The binder covers a patch of dihydroneopterin aldolase from a Spirochaetaceae bacterium where helices, loops and a strand bring hydrophobic side chains together with several arginines.

Target sequence: MQRDGVQLVDVGFHGLAVSCVIGVRESERLSAQDVLLDLSVRYDAARAIASDSLEDAIDYTAAARWCAACLRRSRFRLLERACAALAEGLLDEFSAATEVRVTLRKPRALQEGDYAYASLHRVR

The starting binder is a 115-residue nanobody: QVQLVESGGALVQPGGSLRLSCAASGFIDKDDILRWYRQAPGKEREWVAGMIVSENLISYEDSVKGRFTISRDDARNTVYLQMNSLKPEDTAVYYCNVLGEDEYWGQGTQVTVSS

Computed backbone of the complex, before any changes:
């Protein structure tokens, strides 16, 4: 819907390091490793822009803490599953969010490369 | 909070056996990673063995494979390390470790393998 007063904004962060268990290999199941999270959340920020108040905005610090807790407790095997769980949970936890983009990188997954990754875009 | 107390460390001759115990106070989830580490004088702490009950996974550092066995007694809330065919190189302080959402360490128990 195209309405006066709607101001779609993306908020989030890049490169949030989370130490968690993730992967299918025995060594990956038995110890934590750092994964890097990029998050972008879209919402109508018209009220937050007008009020300059955090209570009208999506708090990306709260989103970061929520994501880190989810990764630490869930011990995902696949990056794809982790991305899906984060995206679904973020839309549930932050009702104002209309879209999320989640990227997870595993820096230690490849001998010859920088990282393996999965990226997921979820729309409400 | 989980508190871990190791016991069973002793002086033993080469070729001997010991069983270390790690009594846990507090809840240990079947998903938690149960581990043993050791640290010899002047060396960095090294991983020895690990297990996850929910994944039916048990793994060992190469130098202890076939000699050491990690196990768990759910009724006693205790993790064990059975150490057979002990060598002087196994001399170290042995630490119990549990990794869940948080990581917990015991204070360690001394194992000395010497003539």
């Amino acid at each position: 819907m195209q309405r006066d007063g709607v101001q779609l904004v993306d908020v989030g962060f890049h490169g949030l390091a989370v130490s968690c268990v993730i992967g299918v290999r025995e060594s990956e199941r038995l110890s934590a490793q750092d994964v890097l999270l990029d998050l972008s959340v879209r919402y109508d920020a018209a009220r937050a822009i007008a009020s300059d108040s955090l209570e009208d905005a999506i708090d990306y610090t709260a989103a970061a803490r929520w994501c880190a807790a989810c990764l630490r407790r869930s011990r995902f095997r696949l990056l794809e599953r982790a991305c899906a769980a984060l995206a679904e949970g973020l839309l549930d936890e932050f009702s104002a969010a209309t879209e999320v983009r989640v990227t997870l990188r595993k820096p230690r997954a490849l001998q010859e490369g920088d990282y393996a990754y999965a990226s997921l875009h979820r729309v409400r | 909070q989980v508190q871990l107390v190791e016991s069973g460390g002793a002086l033993v001759q080469p070729g001997g056996s010991l069983r270390l115990s790690c009594a846990a106070s507090g809840f240990i989830d079947k998903d938690d990673i149960l581990r043993w580490y050791r640290q010899a004088p002047g060396k960095e702490r090294e991983w020895v063995a690990g297990m996850i009950v929910s994944e039916n996974l048990i793994s060992y550092e190469d130098s202890v494979k076939g000699r050491f066995t990690i196990s768990r007694d759910d009724a006693r809330n205790t993790v064990y390390l059975q150490m057979n065919s002990l060598k002087p190189e196994d001399t170290a302080v042995y630490y119990c470790n549990v990794l869940g959402e948080d990581e917990y360490w015991g204070q360690g128990t001394q194992v000395t393998v010497s003539s």

Numbering is sequential along each chain, with no antibody scheme. Every structure and effect on binding here comes from computation rather than experiment.

Initially, the binder's CDR1 holds target R75 through a backbone hydrogen bond from D31 and a salt bridge from D32. Binder I33 rests against target L30, whose backbone accepts a hydrogen bond from binder R35. In CDR2, I52 and L57 lie against target R29 and L30, with L57 also reaching target E26, while E55 forms salt bridges with target R29 and R77.

## Design 1

In simulations of the complex, G50Q/I52V/G100D is predicted to bind far less favorably than the starting design. Valine shortens the CDR2 side chain that met target R29 and L30, and two glycines at the fringe of the interface gain side chains. No reliable pose emerges, so the cause is uncertain.

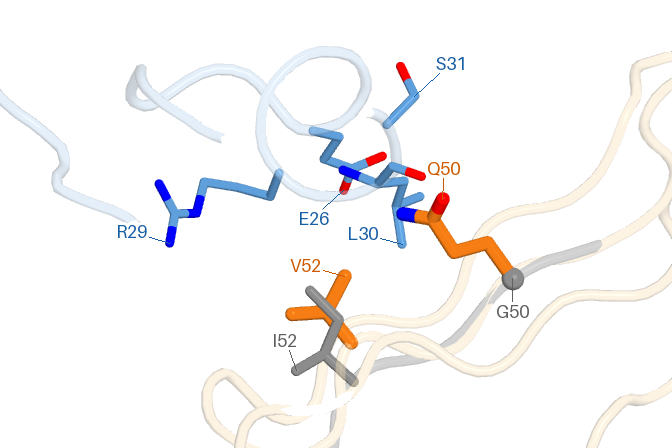
I52V and G50Q overlaid on the earlier pose, with old side chains gray, new ones orange, and target E26, R29, L30 and S31 blue. Only one of the repeated predictions is pictured each time, with dashes for its possible hydrogen bonds; the discussion ignores those that don't recur across predictions.

## Design 2

With L99Y/E101S, the predicted association seems to deteriorate sharply. In CDR3, L99 only grazed target V21, A32 and R75, and E101 lay near target R72, R73 and R75. Removing an acid beside these arginines may hurt, but the variant cannot be placed confidently enough to tell.

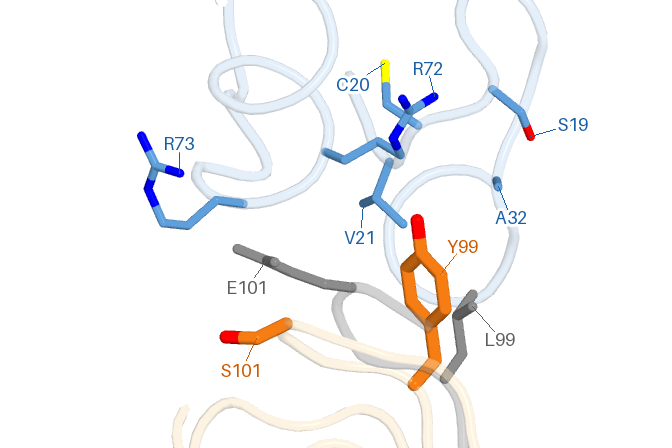
L99Y and E101S beside target V21, A32, R72 and R73.

## Design 3

In silico, the affinity of E55D/L99F declines relative to the start. The binder adopts a different pose: D55 makes a backbone hydrogen bond to target R65, and F99 lies against target F76 and A85. The salt bridges from position 55 are gone, perhaps because aspartate has less reach.

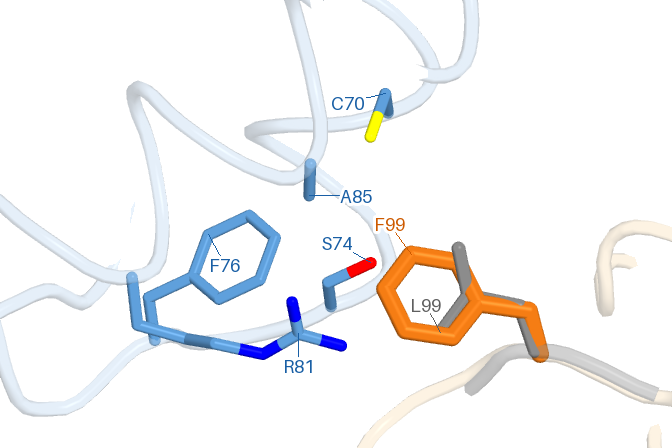
L99F near target F76 and A85, with the old binder overlaid on the new pose.

## Design 4

The takeaway for D31A/L57G is that predicted binding deteriorates greatly. There is no dependable pose. Alanine could in principle keep the backbone bond to target R75, whereas glycine cannot replace leucine's packing against target E26, R29 and L30, though neither mutation is tested alone.

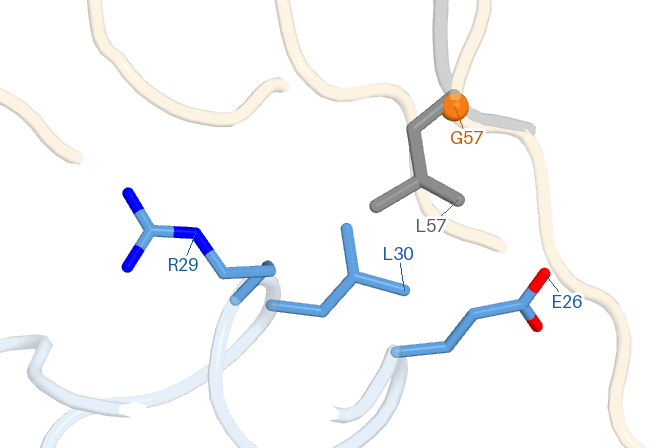
L57G overlaid on the earlier pose, beside target E26, R29 and L30.

## Design 5

What D31A/I33V/S59D does to modelled binding is weaken it severely. Valine trims a contact with target L30, and aspartate puts negative charge where S59 brushed the acidic target E26. Either could be costly, but the binder's placement is too uncertain to say.

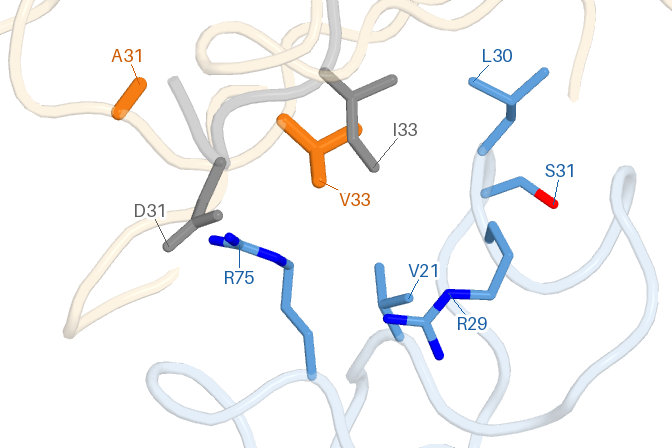
I33V and D31A near target V21, L30 and R75.

## Design 6

In simulations, R35T/L99Y/G100I is predicted to bind more favorably than the start, and it becomes the best design so far. Where leucine made only glancing contact, Y99 packs against target C20, V21, A32, R72 and R75 and hydrogen-bonds to the backbones of target V21 and R72. Tyrosine suits such a site, pairing a broad ring with a hydroxyl that can both donate and accept hydrogen bonds. The backbones of binder Y99 and I100 also bond to target R75.

T35 gives up arginine's bond to the backbone of target L30, but framework W47 gains one, and binder I33 now reaches target V21 and R75. The binder loses the D32 salt bridge and its CDR2 packing against target R29. Since L99Y also appears in design 2, its value probably depends on the accompanying residues.

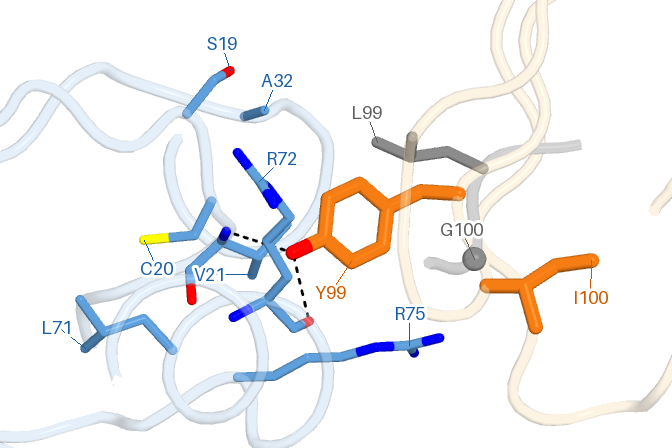
L99Y and G100I among target C20, V21, A32, R72 and R75.

## Design 7

With T35R/Y99D/D102E, the modelled association seems to deteriorate greatly against design 6. No trustworthy pose remains. Positions 35 and 102 made only faint contacts, so losing the tyrosine ring is a plausible cause, although the restored arginine may contribute.

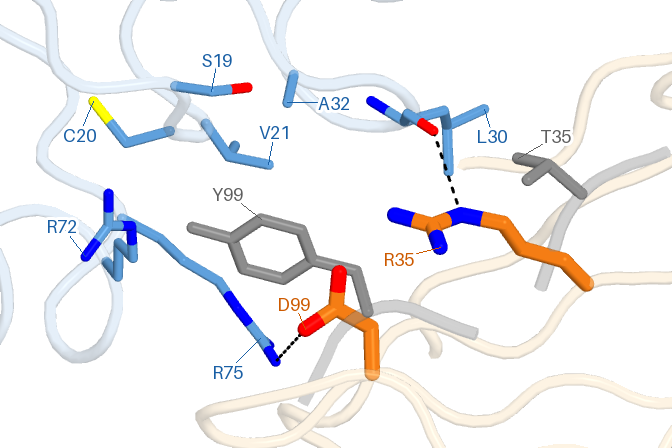
Y99D and T35R near target V21, L30, R72 and R75.

## Design 8

The computed affinity of I52V/L57P/I100V falls below that of the best design so far. V52 still touches target L30, and V100 keeps the backbone bond to target R75. P57 retains target E26 but loses L30, suggesting that leucine's longer hydrophobic reach is useful.

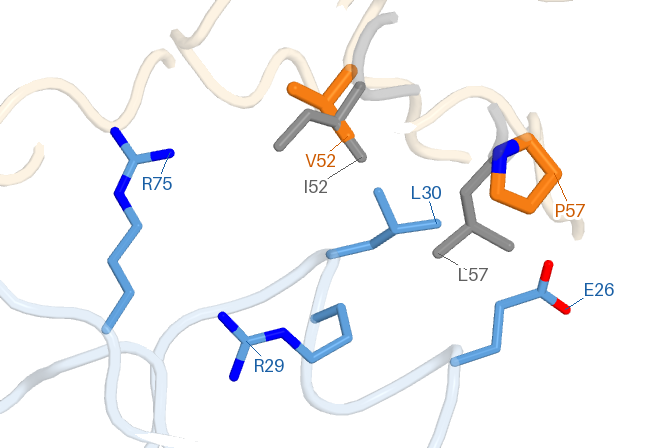
L57P and I52V beside target E26, R29 and L30.

## Design 9

For G50L/S59V/Y99W, the prediction is that binding deteriorates sharply. No convincing pose is found. Tryptophan is bulkier than tyrosine and lacks its hydroxyl, while leucine may crowd the spot where G50 skimmed target L30.

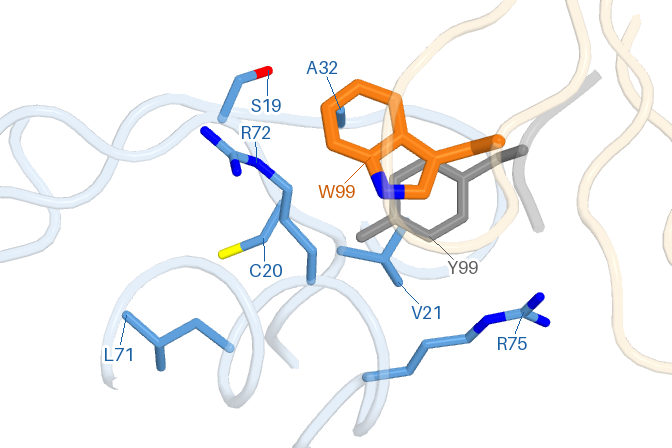
Y99W overlaid on the earlier pose, among target V21, R72 and R75.

## Design 10

The expected effect of G50D/S59N is to weaken binding greatly. Both original CDR2 residues only brushed target L30, and the variant has no reliable pose, so contacts explain little. A charge beside that leucine may be unwelcome, or position 50 may simply lack room.

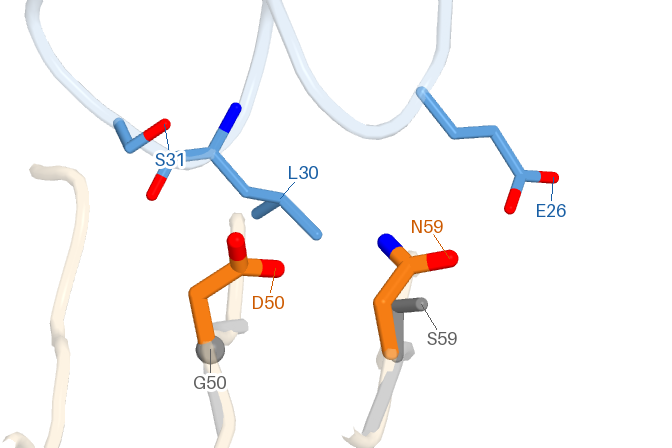
S59N and G50D overlaid on the earlier pose, near target E26, L30 and S31.

## Design 11

In the simulated complex, G50N/Y99F/D102Y is expected to bind far less favorably than design 6. The pose changes: N50 hydrogen-bonds to target R73, F99 packs only against target R72, and Y102 finds no lasting partner. Phenylalanine's missing hydroxyl may matter, but the other mutations confound the comparison.

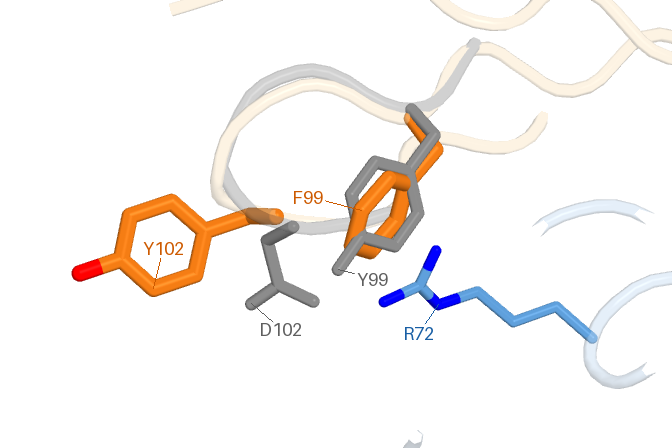
Y99F and D102Y with target R72, the old binder overlaid on the new pose.

## Design 12

With I52Q/D102E, the predicted association seems to improve, and both mutations carry forward. Q52 trades isoleucine's packing against target L30 for light contact with target L30 and R75, while binder L57 regains target R29. E102, like the aspartate before it, only grazes target R72. These small shifts do not clearly explain the gain.

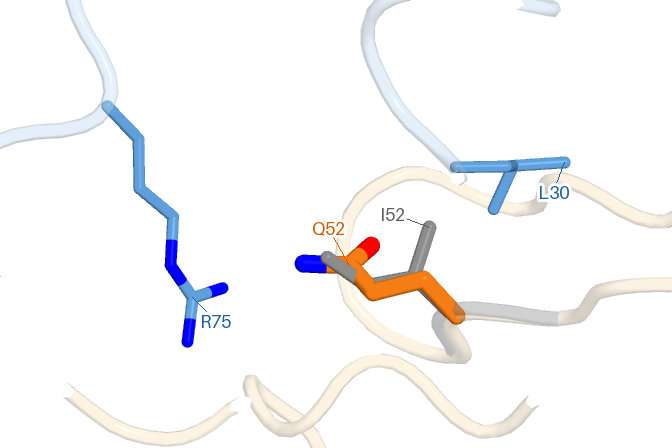
I52Q beside target L30 and R75.

## Design 13

In silico, the affinity of D31E/T35S/E101D improves over design 12, making this the best design so far. E31 keeps the backbone bond to target R75, S35 stays marginal, and D101 eases away from target R73. The new contacts arise elsewhere: binder W47 meets target S31, and binder E103 hydrogen-bonds to target S19. The benefit may therefore be indirect.

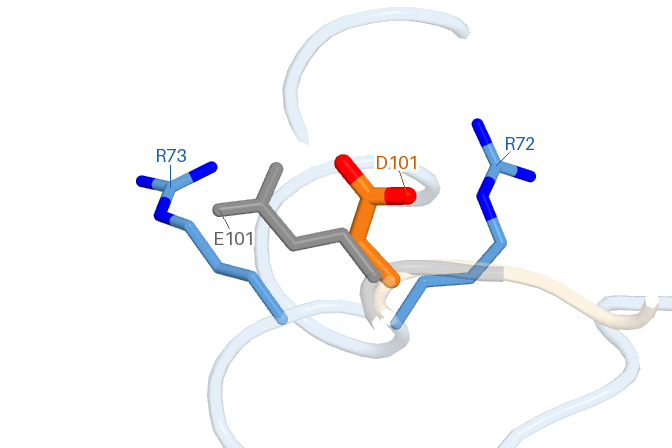
E101D beside target R72 and R73.

## Design 14

The takeaway for L57F/Y99D is a large drop in predicted binding from design 13. Two well-packed side chains change at once, and no credible pose results. Aspartate complements the nearby arginines in charge but probably cannot fill the space the ring occupied.

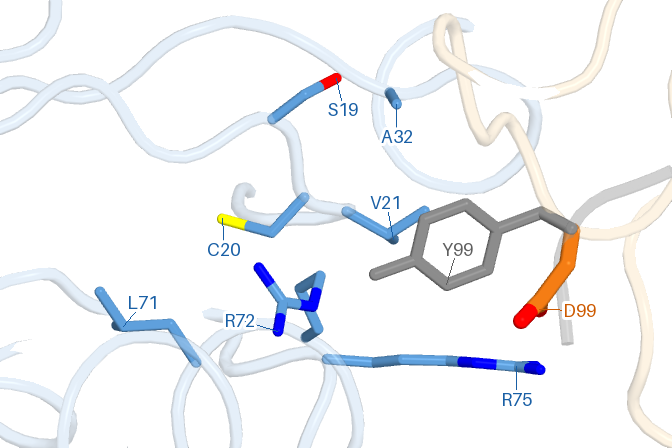
Y99D overlaid on the earlier pose, among target V21, R72 and R75.

## Design 15

What S59A/Y99N/I100L does to computed binding is weaken it greatly. N99 makes a backbone bond to target R75 but loses tyrosine's packing and its bonds to target V21 and R72. L100 lacks isoleucine's backbone bond, and A59 remains peripheral. Binder E55 also loses target R77, and new hydrogen bonds from binder S35 and Y37 apparently cannot compensate.

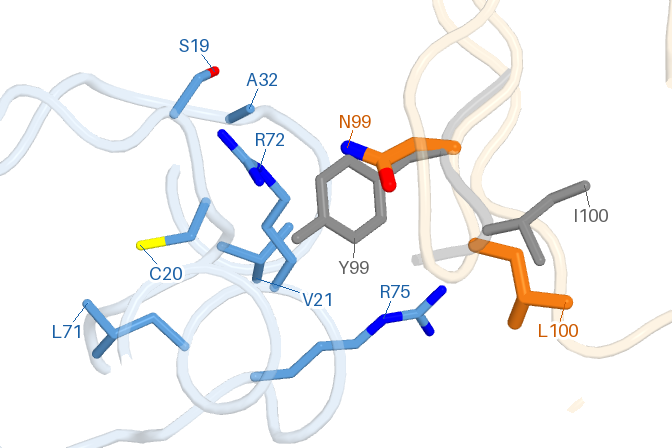
Y99N and I100L among target V21, A32, R72 and R75.

## Design 16

In simulations, M51F/L57A/Y99V is predicted to bind less favorably than the best design so far. V99 offers just a backbone bond to target R75, A57 retains only target L30, and position 51 stays marginal. Binder E102 gains a salt bridge to target R72 as binder E55 loses its own to target R77. Reduced packing is the likeliest explanation.

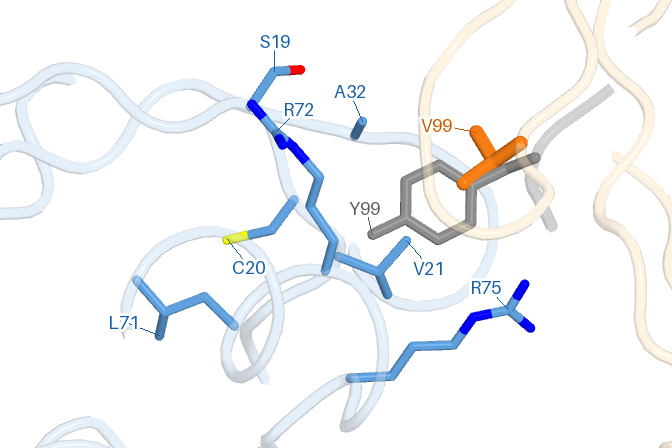
Y99V among target C20, V21, R72 and R75.

## Design 17

With Y99W/D101F/E103D, the modelled association seems to deteriorate sharply. W99 packs broadly yet makes neither of tyrosine's bonds to the target backbone, suggesting that bulk alone is insufficient. F101 rests against target R73, but the shorter D103 loses the bond to target S19, and binder I100 loses its bond to target R75.

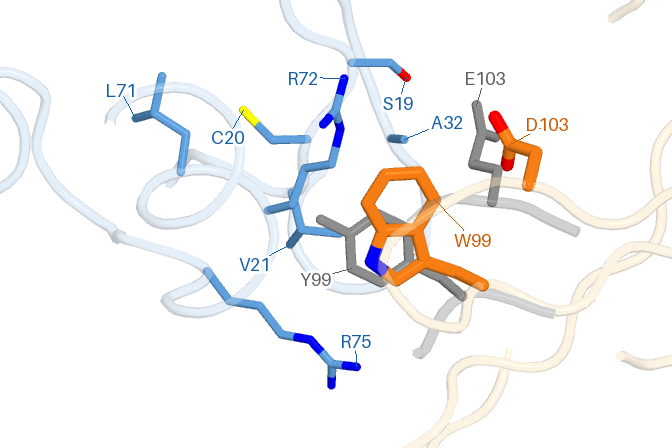
Y99W and E103D near target S19, V21, A32 and R72.

## Design 18

The computed affinity of M51I/I58K/Y99Q falls far below that of design 13. The variant cannot be placed with confidence. Binder M51 and I58 hardly met the target, so suspicion falls on replacing the rigid ring with flexible glutamine.

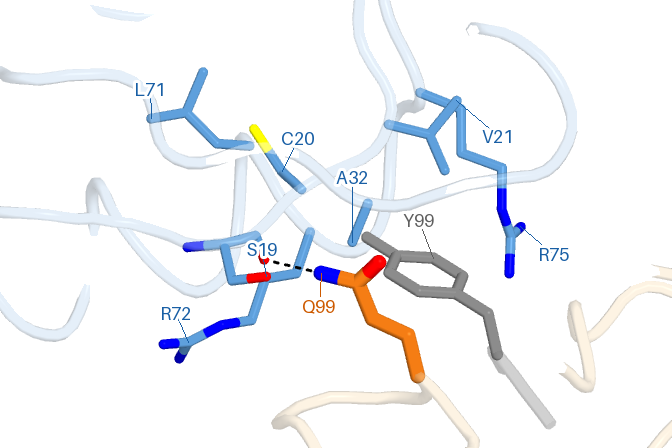
Y99Q among target V21, A32, R72 and R75.

## Design 19

For M51F/I100W, the prediction is that binding deteriorates. F51 still only skims target L30, and W100 preserves the backbone bond to target R75. Binder I33 loses target V21, while binder S35 and Y37 gain hydrogen bonds, so the contacts give no clear explanation.

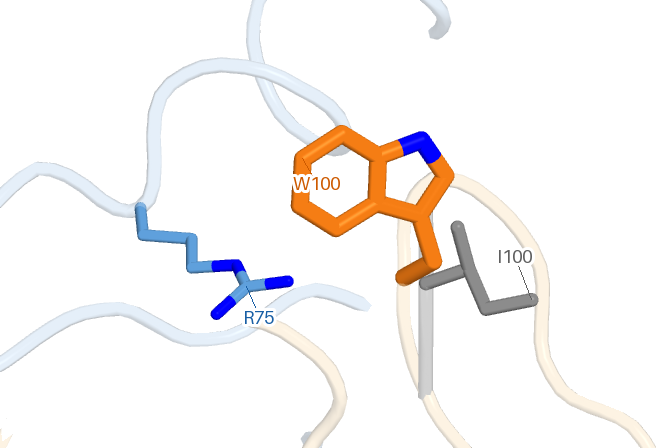
I100W beside target R75.

## What the target wants

The best design overall is design 13, which combines D31E/R35S/I52Q/L99Y/G100I/E101D/D102E. It is predicted to bind far better than the start, with a confidently modelled interface.

Final sequence: QVQLVESGGALVQPGGSLRLSCAASGFIDKEDILSWYRQAPGKEREWVAGMQVSENLISYEDSVKGRFTISRDDARNTVYLQMNSLKPEDTAVYYCNVYIDEEYWGQGTQVTVSS

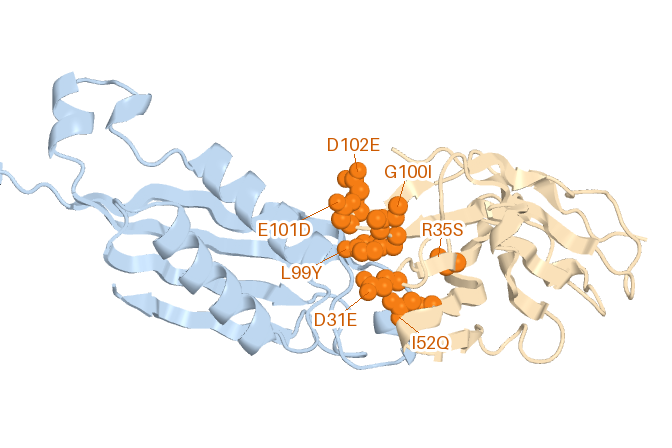
The final complex, with the target pale blue, the binder pale orange and side chains that differ from the start as orange spheres.

The predictions favor tyrosine at binder position 99, where it packs between hydrophobic residues and arginines while bonding to the backbones of target V21 and R72. They also favor hydrophobic cover for target L30 from binder I33, W47 and L57. Binder E31 and I100 hold target R75 through their backbones, and the long acidic side chains of binder E55 and E103 reach target R77 and S19, respectively. Small polar residues at binder position 35 and glutamine at 52 accompany the gains.

The predictions disfavor replacing binder Y99, even with another aromatic, exchanging L57, adding a side chain at G50, or shortening E55 or E103. All of these changes come bundled with other mutations, so they are patterns to guide design rather than isolated effects.